# Editing a minibinder against a DUF2200 protein

The target, a DUF2200 domain-containing protein from Bacilli: MSTHRIYDMTFKSIYNAYVNKVTRKDCSTEELDEILRWMGSYTEEDFQNVLNNEEMTMREFFENNDHLNPSRLEVTGTICGVKIAELEDPLMKDIRIMDKIVDELARGKAIEKIKR

The starting 86-residue minibinder: NPSARIRRLERLLEQLMEEEDPRRFEQLFMQIMALINRILDEGDEEEIREAKRVVRRARRRGRRNIYLDFALNLIAGPLGLDDDDQ

Predicted starting complex, target first:
Amino acid sequence: MSTHRIYDMTFKSIYNAYVNKVTRKDCSTEELDEILRWMGSYTEEDFQNVLNNEEMTMREFFENNDHLNPSRLEVTGTICGVKIAELEDPLMKDIRIMDKIVDELARGKAIEKIKR
Amino acid sequence: NPSARIRRLERLLEQLMEEEDPRRFEQLFMQIMALINRILDEGDEEEIREAKRVVRRARRRGRRNIYLDFALNLIAGPLGLDDDDQ
Repeated sequence: MSTHRIYDMTFKSIYNAYVNKVTRKDCSTEELDEILRWMGSYTEEDFQNVLNNEEMTMREFFENNDHLNPSRLEVTGTICGVKIAELEDPLMKDIRIMDKIVDELARGKAIEKIKR
Repeated sequence: NPSARIRRLERLLEQLMEEEDPRRFEQLFMQIMALINRILDEGDEEEIREAKRVVRRARRRGRRNIYLDFALNLIAGPLGLDDDDQ
């Protein structure tokens, strides 16, 4: 399985999976959007434009954003057996940071604690 | 005696784990997510239990590929199988 396969998936397909995960835990999509906007330093309007771009890949979502929130790098720990701090590939690190904050939301962590 | 939906879930997961084309990988991912949601919405306790078992097996097989692991963890999420904070 090559690494580009995951990076070439659309952000929208991953976002929809996150929506499914958090809503089954009684979190709202508004809460999901808030932590994702924090991670990417998006305004509400710009994030909606991202969501409306159904061709944007995971690589493009992270690499075309020159304003990713620097505080996201304070997200550490383990997600599904992967220690985020040990990842050297910046794209995979950012993907796992996103995965971690969504998991924290789904587990009931307060948004003010998720947003480092 | 797994249901037809569980057998389909197994086939789709096997295909996902071997798929090298990004567009087909994404299509399989979306089909798997839709099928899991349908099982959760419509299935009895036995069918949901079998879905969990099938996805757990796929995660174990895929855990050594950090990139496939990401997708499999998303698939496991609605089933509550992300034992991820140790």

The target site includes a stretch around H4, R5 and I6, a helix bearing I14, A17, N20 and R24, and a region containing M92, R96 and D99. The binder meets it mainly with helices 2 and 4.

All structures and outcomes here are computed predictions rather than measurements. Each variant is compared with the baseline, the best design so far. Target residues are labelled as such; all others are the binder's.

## 1. Y67D and G80A

The Y67D/G80A variant's predicted engagement with the target intensifies. Y67, on helix 4, rests against target T3, I6, Y7 and M92. D67 instead forms a salt bridge with target R5 and hydrogen bonds to target H4 and the R5 backbone. Loop residue A80 only grazes target K25, so the acid is the likelier contributor, though neither edit is tested alone. Both enter the baseline.

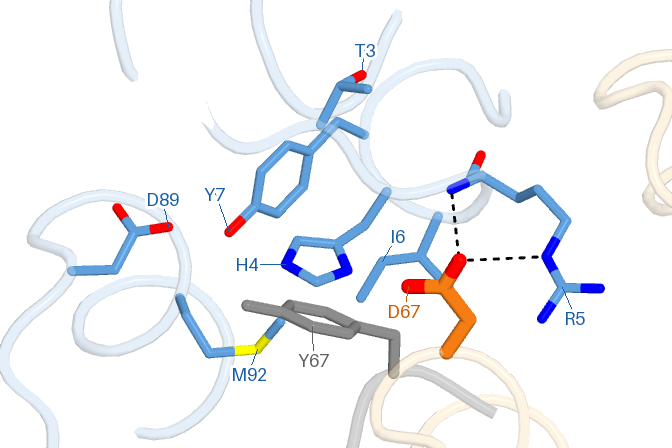
Y67D near target H4, R5 and I6, with the old side chain gray, the new one orange and target residues blue. The close-ups each come from a single predicted structure, whose polar contacts are dashed; the text goes by what most predictions agree on, which may be fewer bonds.

## 2. L40F, I66N and D67E

Here L40F, I66N and D67E are examined. Predicted binding is diminished. E67 keeps the negative charge but loses the salt bridge to target R5, suggesting that side-chain length matters. N66 trades contact with target H4 for a backbone hydrogen bond to target R96, while F40, like leucine, leans on target R24. The baseline stands.

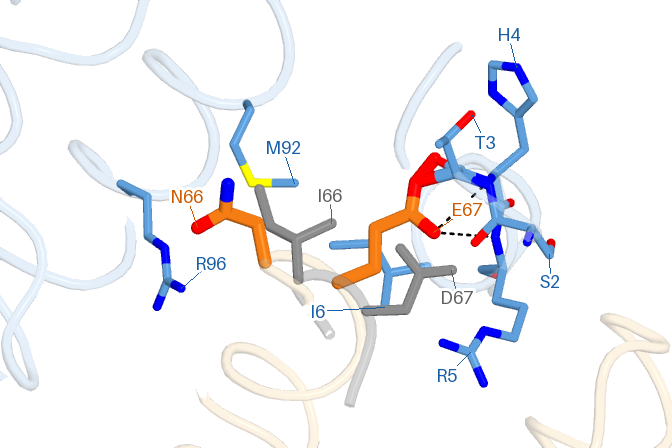
D67E and I66N beside target H4, R5, M92 and R96.

## 3. F25Y and D41E

With F25Y and D41E, both on helix 2, the modelled interaction suffers. Either ring at position 25 lies against target R5 and M9, but E41 gives up the salt bridge to target R24. That loss, or the cost of partly burying a hydroxyl, may be responsible. Neither edit is kept.

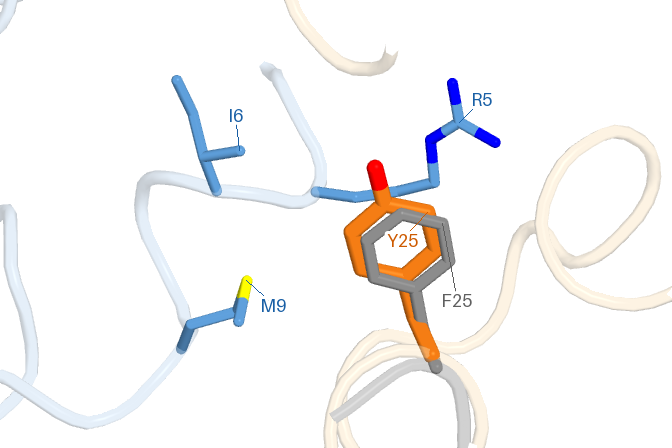
F25Y beside target R5, I6 and M9.

## 4. M33R and D69N

There is reason to expect that M33R and D69N make binding stronger. On helix 2, R33 preserves methionine's contact with target A17 and adds hydrogen bonds to target N20 and the N16 backbone. Arginine seems suited here because it combines a nonpolar stem with a hydrogen-donating tip. On helix 4, N69 replaces a salt bridge to target R96 with hydrogen bonds to that residue and the target C80 backbone. Either edit may contribute, and both join the baseline.

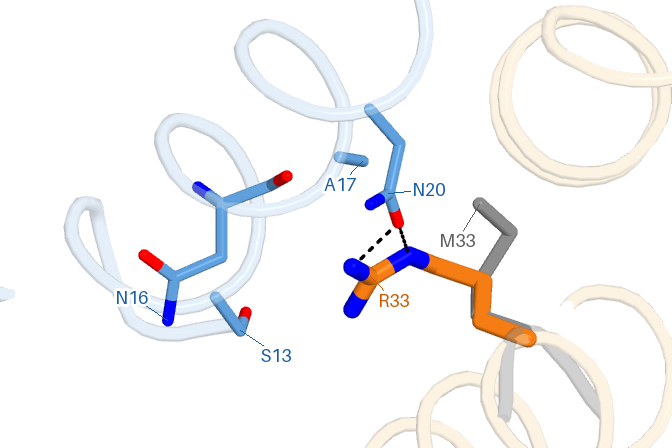
M33R beside target N16, A17 and N20.

## 5. L16Y, R33F and L68Y

The L16Y/R33F/L68Y variant's predicted engagement fades. F33 covers target A17 and N20 but cannot supply arginine's hydrogen bonds, a plausible cause. Y16 and Y68 find no lasting partner where the leucines brushed target R5. The baseline is unchanged.

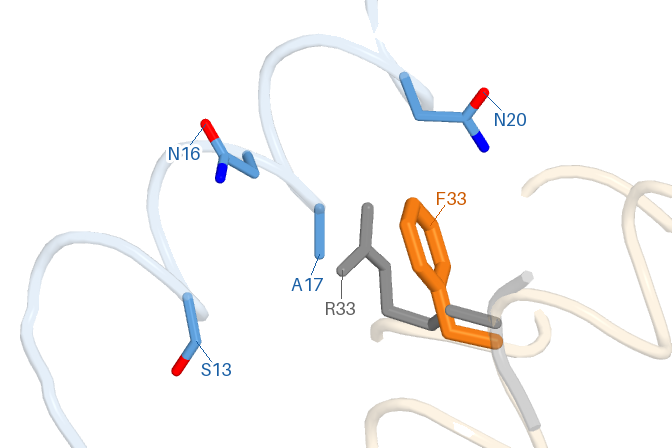
R33F beside target N16, A17 and N20.

## 6. L40A, I66Q and P78G

Here L40A, I66Q and P78G are examined. Predicted binding is enhanced. L40 and P78 both press against target R24. After the edits, A40 hardly reaches it, while G78 hydrogen-bonds to it through the backbone. Nearby, A80 gains a backbone hydrogen bond and D82 a salt bridge, both with target K25. Smaller residues may let the end of helix 4 and its loop settle closer. Q66 retains isoleucine's contacts with target H4 and M92. All three edits carry forward.

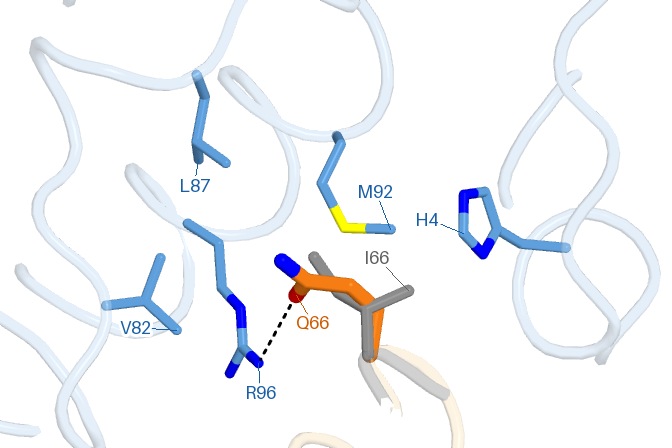
I66Q beside target H4, M92 and R96.

## 7. E10I, E20Q and V54A

With E10I, E20Q and V54A, the modelled interaction is essentially unaffected. Positions 10 and 54, on helices 1 and 3, make no sustained target contact, and loop position 20 only skims target R5 in either form. The edits are set aside.

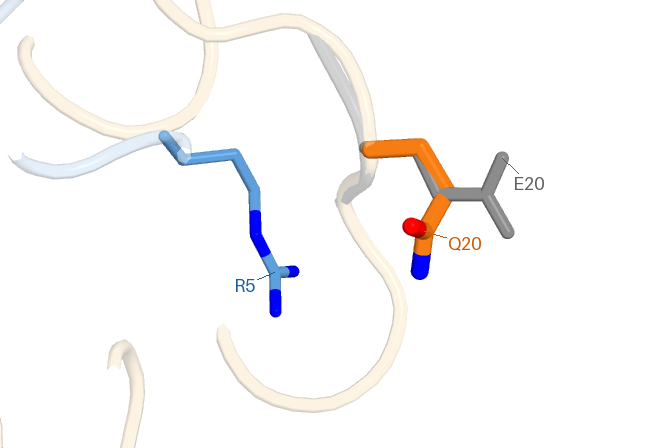
E20Q beside target R5.

## 8. P22Q and F70D

P22Q and F70D are expected to make binding much weaker. F70, on helix 4, nestles among target I6, I14, I95, R96 and D99. D70 instead meets target H4 and M92, and the binder shifts position. A short acid probably fits poorly among isoleucines and beside another acid. Q22 gains hydrogen bonds to target R5 but lacks proline's contact with target D8. The baseline stands.

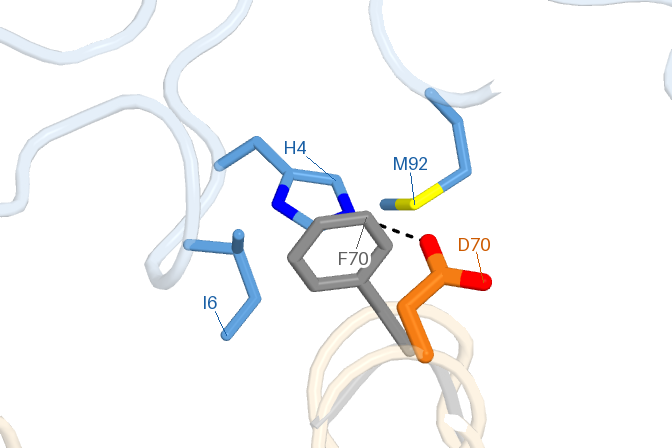
F70D near target H4, I6 and M92, with the old binder overlaid on the new pose.

## 9. F70A, G77E and G78Q

The F70A/G77E/G78Q variant's predicted engagement fades sharply. A70 surrenders nearly all the ring's packing, and Q78 loses the backbone hydrogen bond to target R24. E77 gains a salt bridge with target K21 but approaches the like charge of target D103. Lost bulk at position 70 is a likely cause, although all three edits could contribute. None is kept.

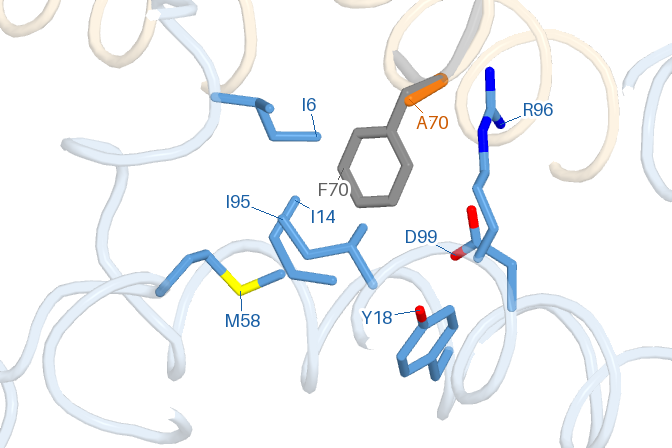
F70A among target I6, I14, I95, R96 and D99.

## 10. E19Q, E26K and F70E

Here E19Q, E26K and F70E are examined. Predicted binding is diminished. E70 still touches target I6 and forms a salt bridge with target R96, but loses target I14 and I95 and sits near the negative target D99. Charge pairing seems a poor substitute for the ring. K26 also forfeits hydrogen bonds to target T10 and S13, while Q19 keeps its backbone bond to target R5. The baseline holds.

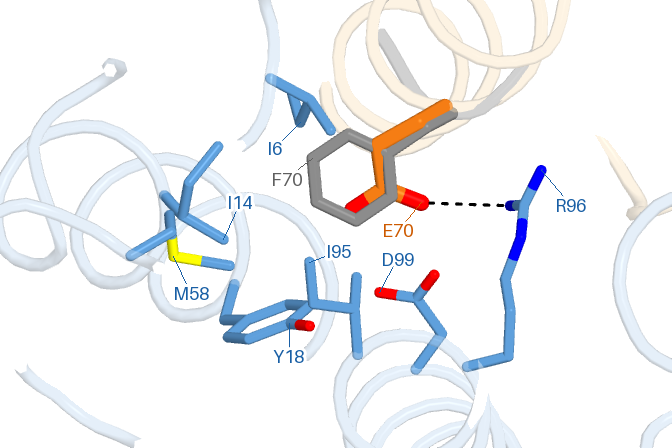
F70E among target I6, I14, R96 and D99.

## 11. P22A and N65D

The computed interaction between the target and the P22A/N65D variant is about the same. A22 keeps contact with target R5 but loses target D8. Loop residue D65 turns a hydrogen bond with target R5 into a salt bridge. These effects may be small or may cancel, and neither edit is adopted.

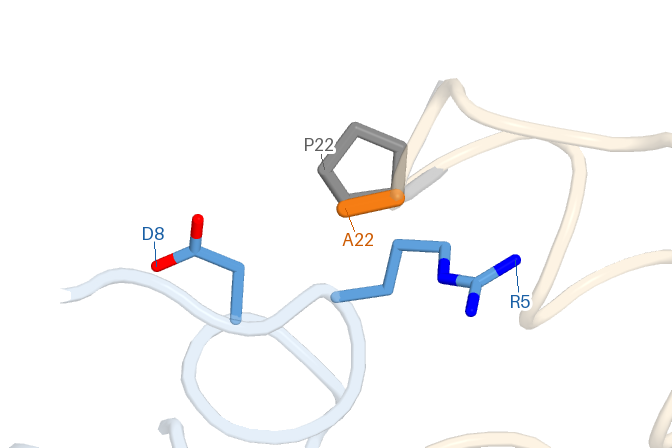
P22A beside target R5 and D8.

## 12. E20D, P22Y and M30L

There is reason to expect that E20D, P22Y and M30L make binding neither stronger nor weaker. Y22 meets target R5 and D8 as proline does, D20 remains marginal to target R5, and L30 largely withdraws from target S13. These positions appear tolerant, and the baseline stays.

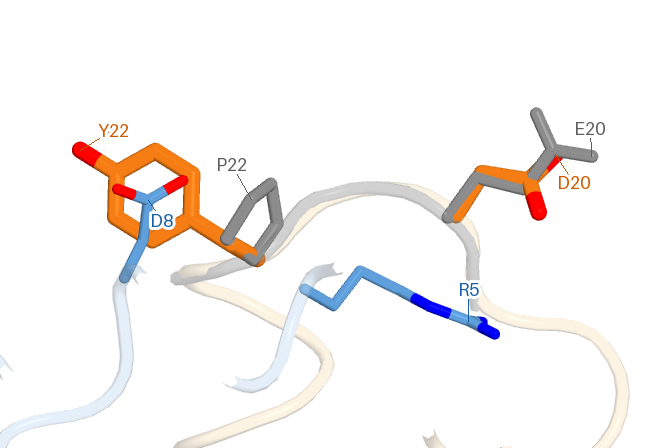
P22Y and E20D beside target R5 and D8.

## 13. E26T and L74V

The E26T/L74V variant's predicted engagement remains steady. On helix 2, T26 loses the hydrogen bonds to target T10 and S13. On helix 4, V74 keeps target A17 and Y18 but no longer reaches target I14. Contacts elsewhere both form and break, and do not clearly explain this tolerance. The baseline is retained.

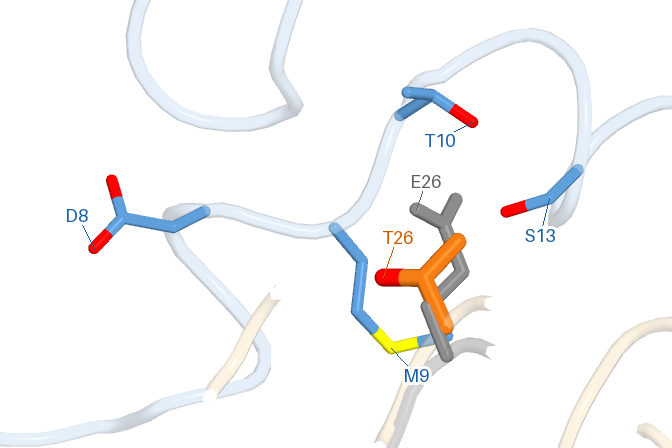
E26T beside target M9, T10 and S13.

## 14. R24K and M30K

Here the binder edits R24K and M30K are examined. Predicted binding is essentially unaffected. Binder position 24 has no stable target partner. K30 lies against target S13 as methionine does, presumably through its hydrocarbon stem. Neither edit carries forward.

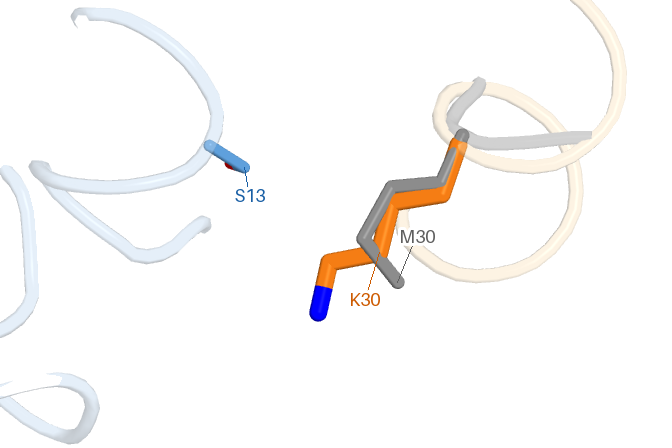
M30K beside target S13.

## 15. L74Y and D83E

With L74Y and D83E, the modelled interaction suffers. Y74 keeps leucine's partners, reaches target I6 and hydrogen-bonds to target D99. Loop residue E83 loses target C80, gains a salt bridge with target K21 and remains near the acidic target D103. Meanwhile, P22 loses target R5 and D8, and E26 loses packing against target T10. The larger side chains may disturb how helix 2 sits. The baseline stands.

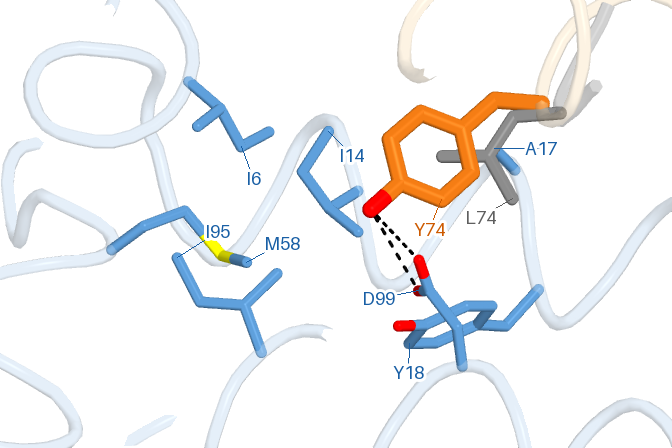
L74Y among target I6, I14, A17, Y18 and D99.

## 16. D67Y and A80D

D67Y and A80D are expected to make binding much weaker. Y67 rests on target S2, T3 and I6, losing aspartate's salt bridge to target R5 and its hydrogen bonds to the target backbone. D80 exchanges a backbone hydrogen bond with target K25 for a salt bridge. Together with variants 1 and 2, this suggests a preference for aspartate at 67, although that position never changes alone. Neither edit is kept.

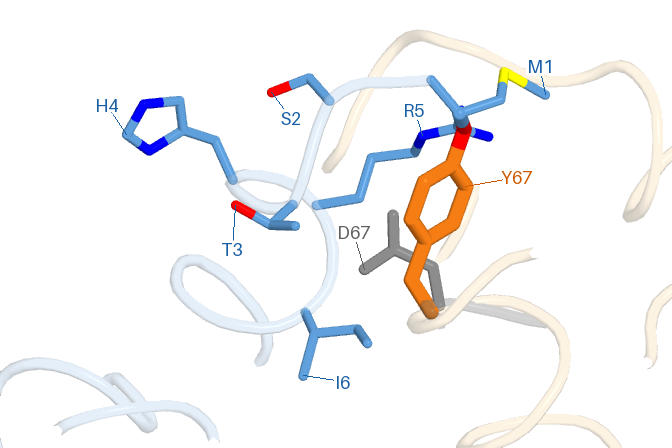
D67Y beside target S2, T3, H4, R5 and I6.

## The resulting design

Variant 6 is the best overall. It carries M33R, L40A, I66Q, Y67D, D69N, P78G and G80A, and is predicted to bind far better than the start, with a confidently modelled interface.

Its sequence: NPSARIRRLERLLEQLMEEEDPRRFEQLFMQIRALINRIADEGDEEEIREAKRVVRRARRRGRRNQDLNFALNLIAGGLALDDDDQ

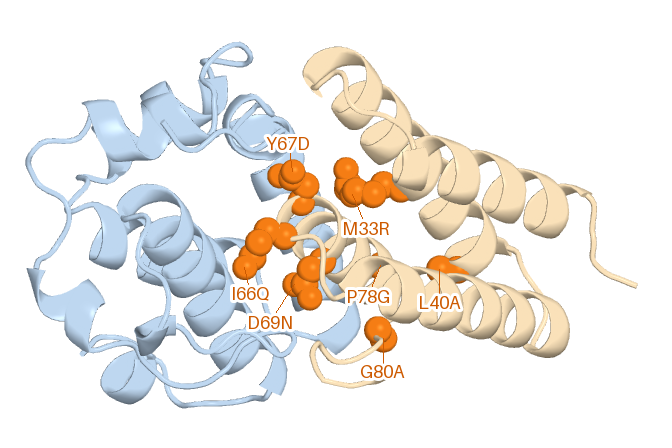
The final complex, with the target pale blue, the binder pale orange and side chains that differ from the start as orange spheres.

## What this target wants

Because every variant combines edits, these preferences are inferences. On helix 4, the predictions favor a short acid at 67, facing target R5 and the neighboring backbone, and a large nonpolar side chain at 70, such as phenylalanine, against target I6, I14 and I95. Position 74 appears suited to leucine or valine, and 78 to glycine.

On helix 2, they favor a long hydrogen-bond donor at 33 for target N16 and N20, and a small residue at 40 beside an aspartate at 41 that pairs with target R24. Positions 20, 22 and 30 allow more variety.

The predictions argue against acids or alanine at 70, glutamate or tyrosine at 67, phenylalanine at 33 and tyrosine at 74. An added salt bridge is no assurance of better predicted binding when existing packing or hydrogen bonds are lost with it.